Designing a minibinder against arsenate reductase

The most distinctive residue of the site was the target's N-terminal methionine, a greasy side chain beside a glutamate-rich strand. The target was arsenate reductase (glutaredoxin) from Campylobacterales, and the binder had 63 residues. All structures and binding effects here were computed, not measured.

Target sequence: MIKIWHNNRCGKSRDGVKYLEEKGVEFEIFEYLKSDLKANDIKELISQLGITEIRDMMRTKEVAYKENNLKDSSLTQDEIIDIIINNPKLIERPVVINNNKAVIARPVEKIEEIL

Starting binder: NEREYVRRKAREAFERYRPYYVRRYGARNLRRLRFRVERRGNRYVVYASDGRNVRIEMRIPAR

Computed backbone of the complex, before any changes:
Amino acid sequence: MIKIWHNNRCGKSRDGVKYLEEKGVEFEIFEYLKSDLKANDIKELISQLGITEIRDMMRTKEVAYKENNLKDSSLTQDEIIDIIINNPKLIERPVVINNNKAVIARPVEKIEEIL
Amino acid sequence: NEREYVRRKAREAFERYRPYYVRRYGARNLRRLRFRVERRGNRYVVYASDGRNVRIEMRIPAR
């Protein structure tokens, strides 16, 4: 089943939900800001996105990004993951997952890549 | 009726993907799920919940 990592306060995230509804597909809404995220959730997402640089899935203008010095290249991926699970607003949204592949739906049409 | 159809489709979707939900919530927490259907305009939202640890929100197309 398709899953969307959703923040209802985000216009792009609402656009993602609307796009999936208009496709007429079944999907789960995952409100990741209200969930108990674990390190393995982030590790799985990195793999599904097919990225090697974890910062590519992050909102670099988020206050927590600066406050946690996330530009520091000496931080390990595990250290960055720990910061993310404690500051889930750092995750770029919406994330759409289907068949173990994910996209960040910016623009919303990227959802087509994984349908 | 249409609510019964949507509830049935949501249960089918849940059962199809049960291994994923077992990994996330544990099998014990999935034994008492209640499926509640809400109509929002021309769409249906289904909540599967045990009232405690599990809350699953699904969007199911109507016929």

The binder's third strand paired with the target's Phe27 and Ile29, while its first helix lay over the target's Met1, Lys3 and Glu28. Mutations always refer to the binder.

Step 1. Change: Lys9His + Arg24Ala + Arg59Asn. Predicted hold on the target: far looser. No reliable pose emerged. Lys9 had only grazed the target's Glu26, but Arg24 and Arg59 had formed salt bridges with its Asp41 and Glu21. Removing three positive charges opposite an acidic surface may have been too much.

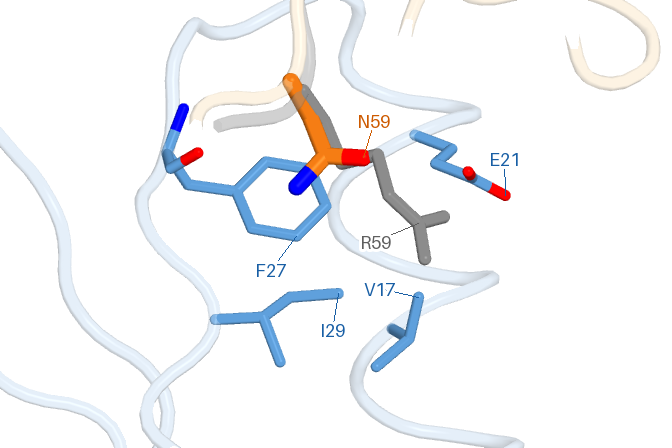
Arg59Asn, laid onto the earlier pose near target Val17, Glu21, Phe27 and Ile29, with the old side chain gray, the new orange and the target blue. Throughout, dashed lines are the polar contacts of just the one model drawn; the discussion ignores those that don't recur across predictions.

Step 2. Arg59Ile, compared with the running best, was predicted to preserve affinity. Isoleucine kept this strand position's backbone hydrogen bond to the target's Phe27 and its packing against Phe27 and Ile29. The Glu21 salt bridge vanished, as did one between binder Arg55 and target Glu31, so both seemed dispensable here. Arg59 stayed.

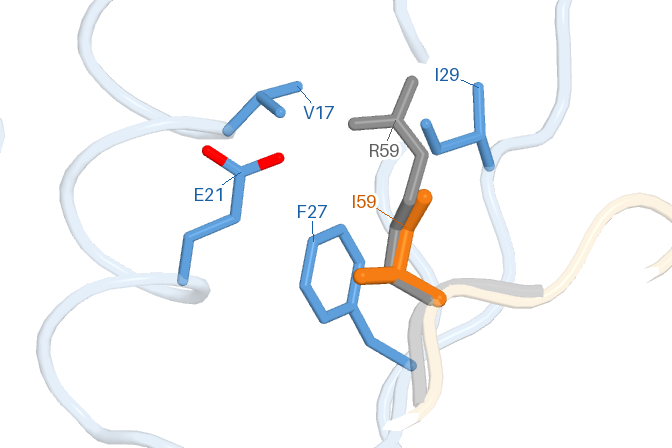
Arg59Ile beside target Val17, Glu21, Phe27 and Ile29.

Step 3. With Arg24Lys, the binder was predicted to bind less tightly. From the helix, arginine had lain against the target's Phe30 and paired with Asp41. Lysine did neither and sat near the target's positive Lys3, and the Arg55 bridge also lapsed. Arginine's reach and flat guanidinium group probably mattered beyond charge alone.

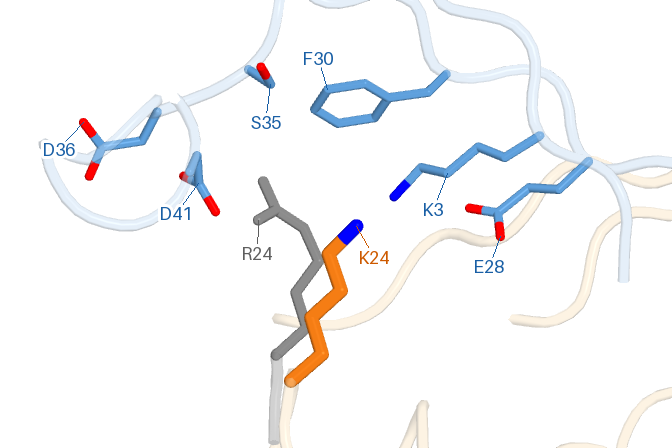
Arg24Lys near target Lys3, Phe30 and Asp41.

Step 4. Next came Tyr21Val: modelled binding worsened sharply. The helix tyrosine had both hydrogen-bonded to and rested against the target's Glu28. The variant could not be placed reliably, plausibly because valine is short and lacks a hydroxyl.

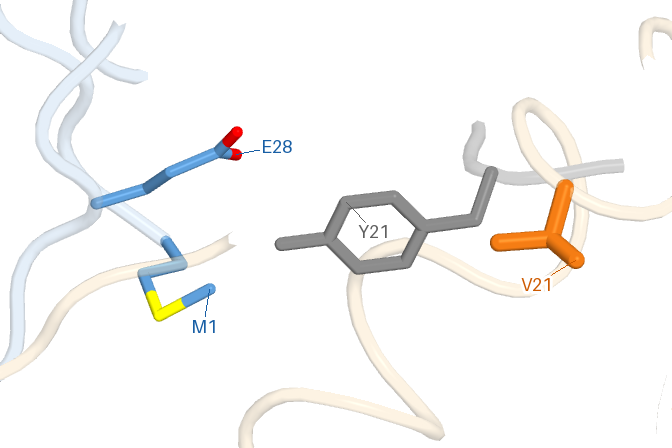
Tyr21Val, laid onto the earlier pose near target Met1 and Glu28.

Step 5. After Arg24His + Arg59Ile + Pro61Asn, the binder was expected to show a large loss in affinity. No trustworthy pose remained. Arg59Ile had been tolerated alone, so suspicion fell on losing Arg24, or Pro61, which had nestled against the target's Gly24, Val25 and Glu26.

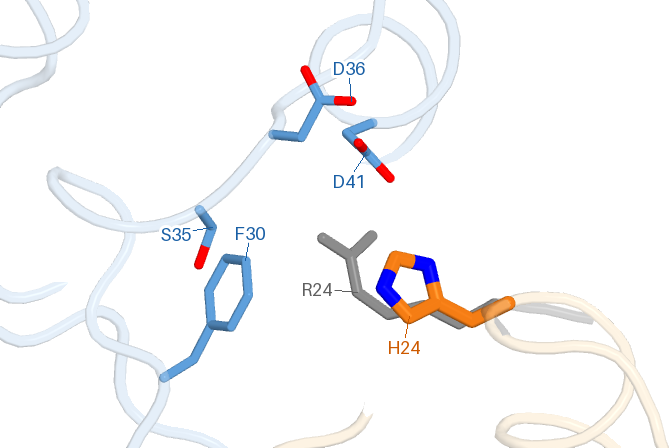
Arg24His, laid onto the earlier pose near target Phe30 and Asp41.

Step 6. Computed for Ile56Met + Glu57Asp + Pro61Asn: much weaker binding. Methionine scarcely reached the target's Glu28, where isoleucine had packed. Aspartate kept the contacts with target Ile29 and no longer crowded Glu31. Asparagine traded proline's broad contact for a hydrogen bond to the target's Gly24 backbone. Lost packing along the strand was a likely cause.

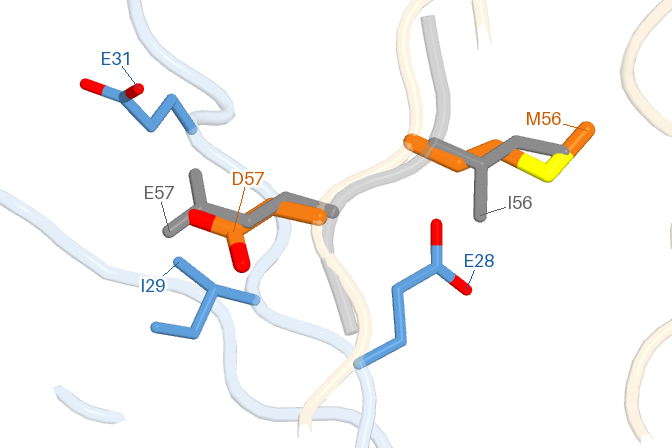
Glu57Asp and Ile56Met beside target Glu28, Ile29 and Glu31.

Step 7. Change: Arg43Val. Predicted hold on the target: tighter. Both residues, on the second strand, touched the target's Glu21 without a salt bridge. Meanwhile, binder Lys9 replaced Arg16 as the partner of target Glu26. The contacts did not clearly explain the gain, though valine generally suits strands. This became the running best.

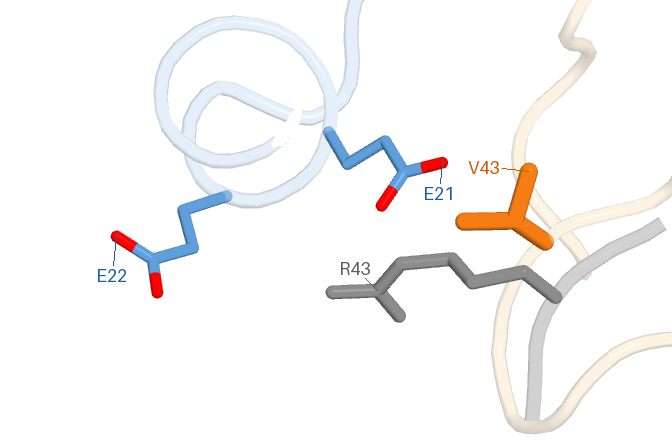
Arg43Val beside target Glu21 and Glu22.

Step 8. Glu4Asp, compared with the running best, was predicted to leave affinity about unchanged. Neither acid made lasting contact with the target from this early helix position, and Glu4 stayed.

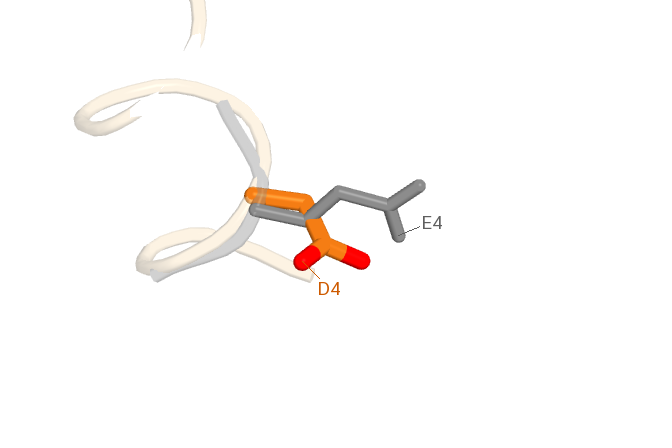
Glu4Asp, with no target residue near enough to draw.

Step 9. With Val6Ala + Lys9Arg + Met58Phe, the modelled binder appeared to bind more tightly. Position 6 remained off the interface. Arg9 kept the salt bridge to the target's Glu26 and added packing against it, while Phe58 covered the target's Met1 as methionine had. Either larger side chain could have helped. All three mutations were carried forward.

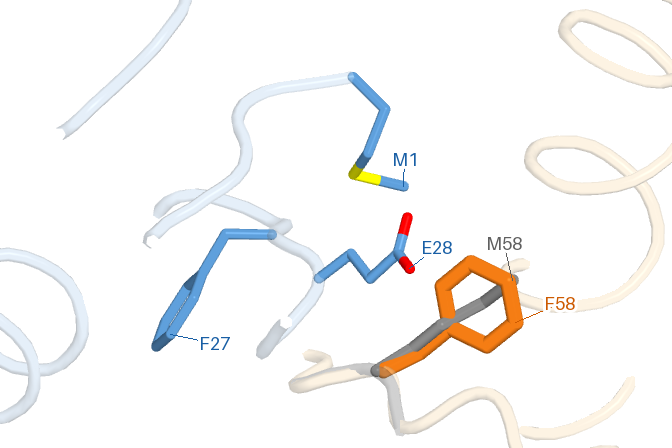
Met58Phe beside target Met1, Phe27 and Glu28.

Step 10. Then came Tyr17Asn + Tyr20Glu + Arg32His: predicted binding improved. Asn17 gave up tyrosine's packing and hydrogen bond with the target's Met1, and loop position 32 touched the target in neither form. Glu20 replaced a hydrogen bond and packing at target Lys3 with a salt bridge, and binder Phe58 now also reached Glu28. The charge pairing may have helped, but was not tested alone. All three joined the running best.

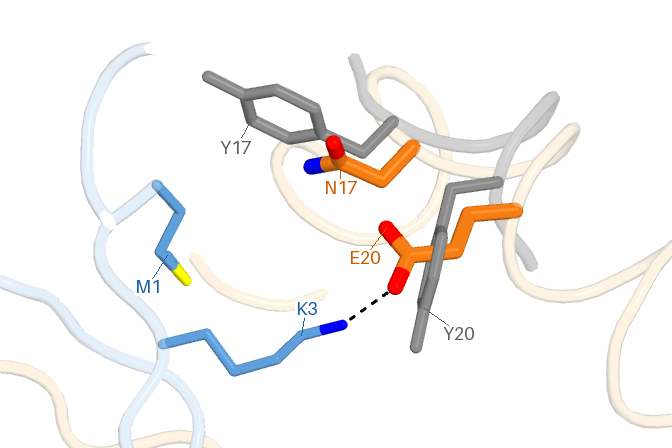
Tyr20Glu and Tyr17Asn near target Met1 and Lys3.

Step 11. After Arg16Met, the binder was expected to show about the same affinity as the running best. This helix arginine now only brushed the target's Met1, so little was lost when methionine made no stable contact. Arg16 stayed.

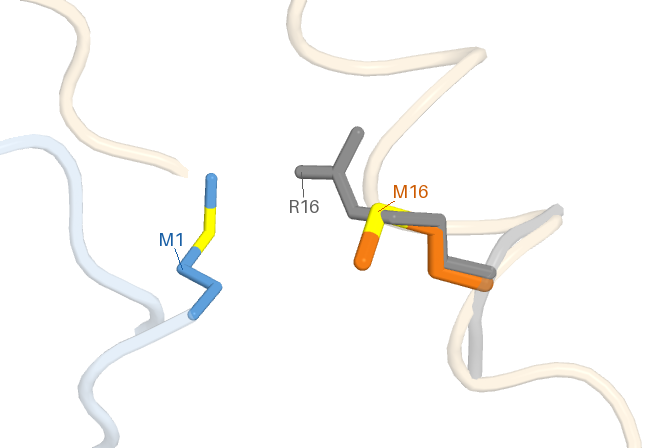
Arg16Met near target Met1.

Step 12. Computed for Glu57Lys + Phe58Pro + Arg59Gln: much weaker binding. Lys57 gained a salt bridge to the target's Glu31 but stopped packing against Ile29, and Gln59 lost the Glu21 bridge. Pro58 abandoned the target's Met1 and hardly met Glu28. Proline lacks a backbone NH and may also have distorted the strand, although the pairing hydrogen bonds survived.

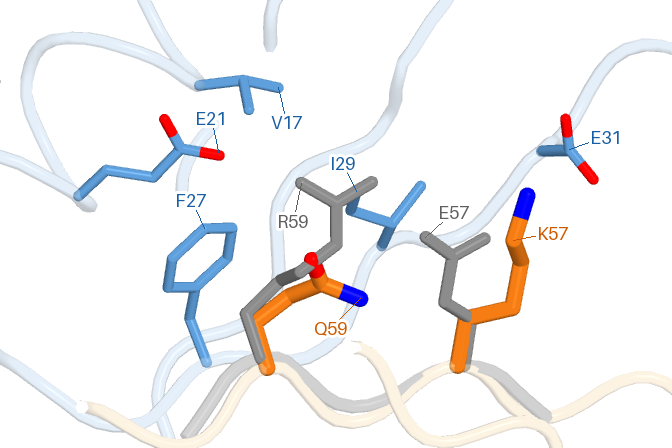
Arg59Gln and Glu57Lys near target Glu21, Phe27, Ile29 and Glu31.

Step 13. Change: Arg9Gln + Ala13Val + Arg59Asn. Predicted hold on the target: far looser. Salt bridges from positions 9 and 59 to the target's Glu26 and Glu21 became hydrogen bonds, and Asn59 no longer covered Ile29. Val13 touched target Glu26 as well as Met1, but binder Phe58 lost Met1. Poorer packing may have contributed, and a restored bridge from Arg16 to Glu26 did not compensate.

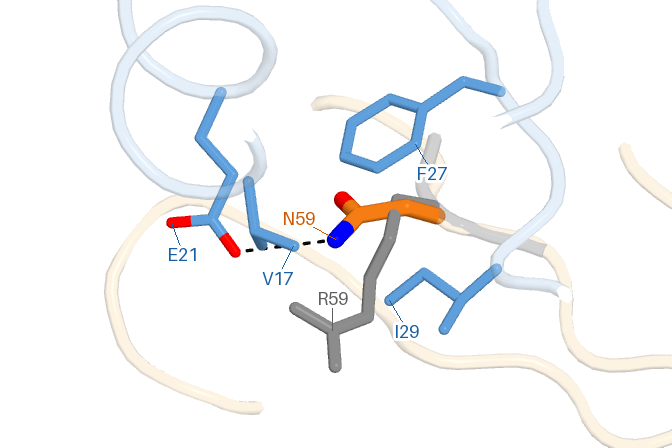
Arg59Asn beside target Val17, Glu21, Phe27 and Ile29.

Step 14. Arg9Lys + Phe58Met + Pro61Arg, compared with the running best, was predicted to reduce affinity. Each made less contact with the target: Lys9 merely skimmed Glu26, Met58 kept Met1 but lost Glu28, and Arg61 touched only Gly24. Binder Arg24 also switched from target Asp41 to Glu28. The blame could not be divided.

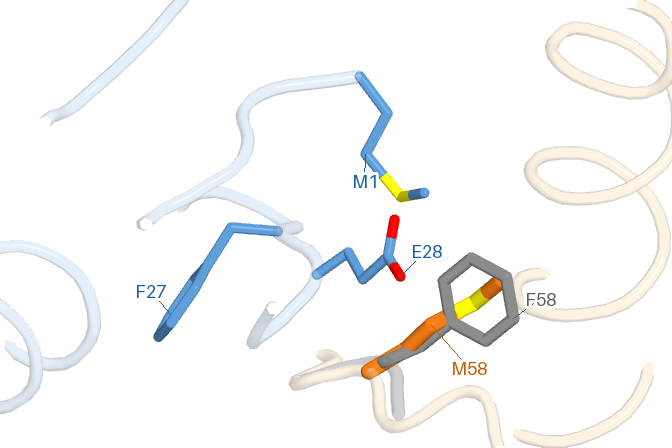
Phe58Met beside target Met1, Phe27 and Glu28.

Step 15. With Ile56Val, the modelled binder appeared to bind about as tightly. Valine, also beta-branched and suited to a strand, still rested against the target's Glu28. Ile56 stayed.

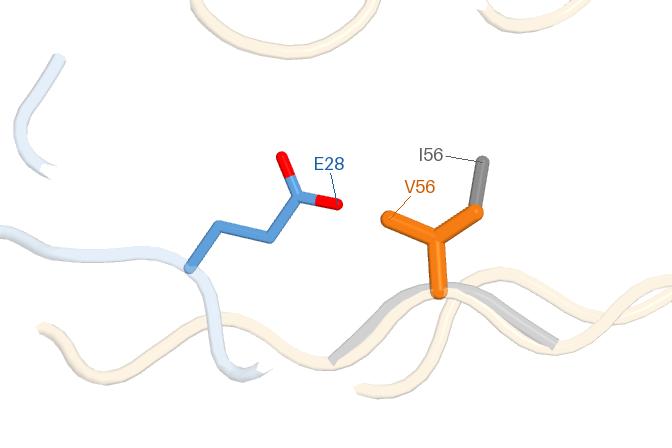
Ile56Val beside target Glu28.

Step 16. Next came Pro61Leu: predicted binding worsened sharply. Leucine touched the target's Gly24 but lost Val25 and Glu26, and binder Arg9 stopped packing against Glu26. Proline's compact, rigid ring probably fitted this loop in a way that asparagine, arginine and leucine could not.

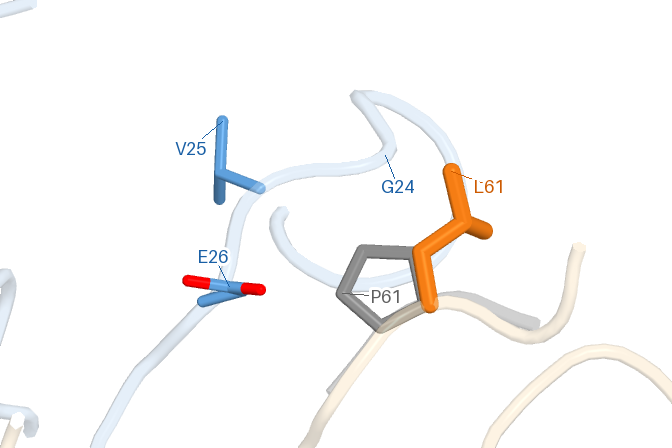
Pro61Leu beside target Gly24, Val25 and Glu26.

The overall best was the design from step 10, carrying Val6Ala + Lys9Arg + Tyr17Asn + Tyr20Glu + Arg32His + Arg43Val + Met58Phe. It was predicted to bind far better than the start, with a confidently modelled interface.

Final binder: NEREYARRRAREAFERNRPEYVRRYGARNLRHLRFRVERRGNVYVVYASDGRNVRIEFRIPAR

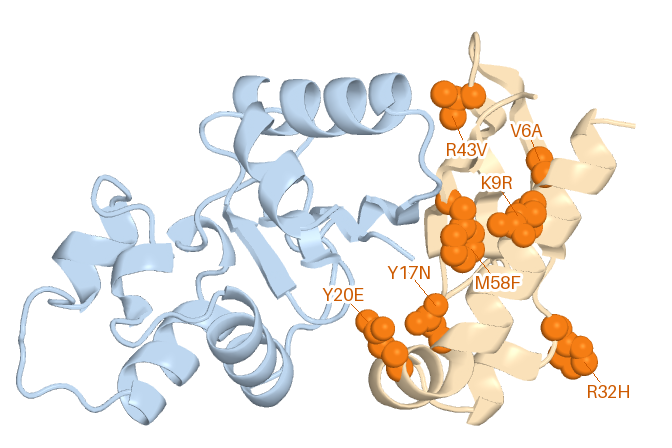
The final complex, with the target pale blue, the binder pale orange and the side chains changed from the start as orange spheres.

The predictions favored a binder strand paired through positions 57 and 59 with the target's Ile29 and Phe27, with arginine or isoleucine at 59 covering both. They favored isoleucine or valine at 56 against target Glu28, proline at 61 against the Gly24 to Glu26 loop, and valine at 43 beside Glu21. On the binder's helix, they favored Tyr21 for target Glu28 and Arg24 for Phe30 and Asp41. Supported only within combinations were binder Arg9 for target Glu26, Glu20 for Lys3, and Phe58 over Met1. The predictions argued against shortening Tyr21 or replacing Arg24 or Pro61 and, less certainly, against proline at 58 or neutral polar side chains at 59.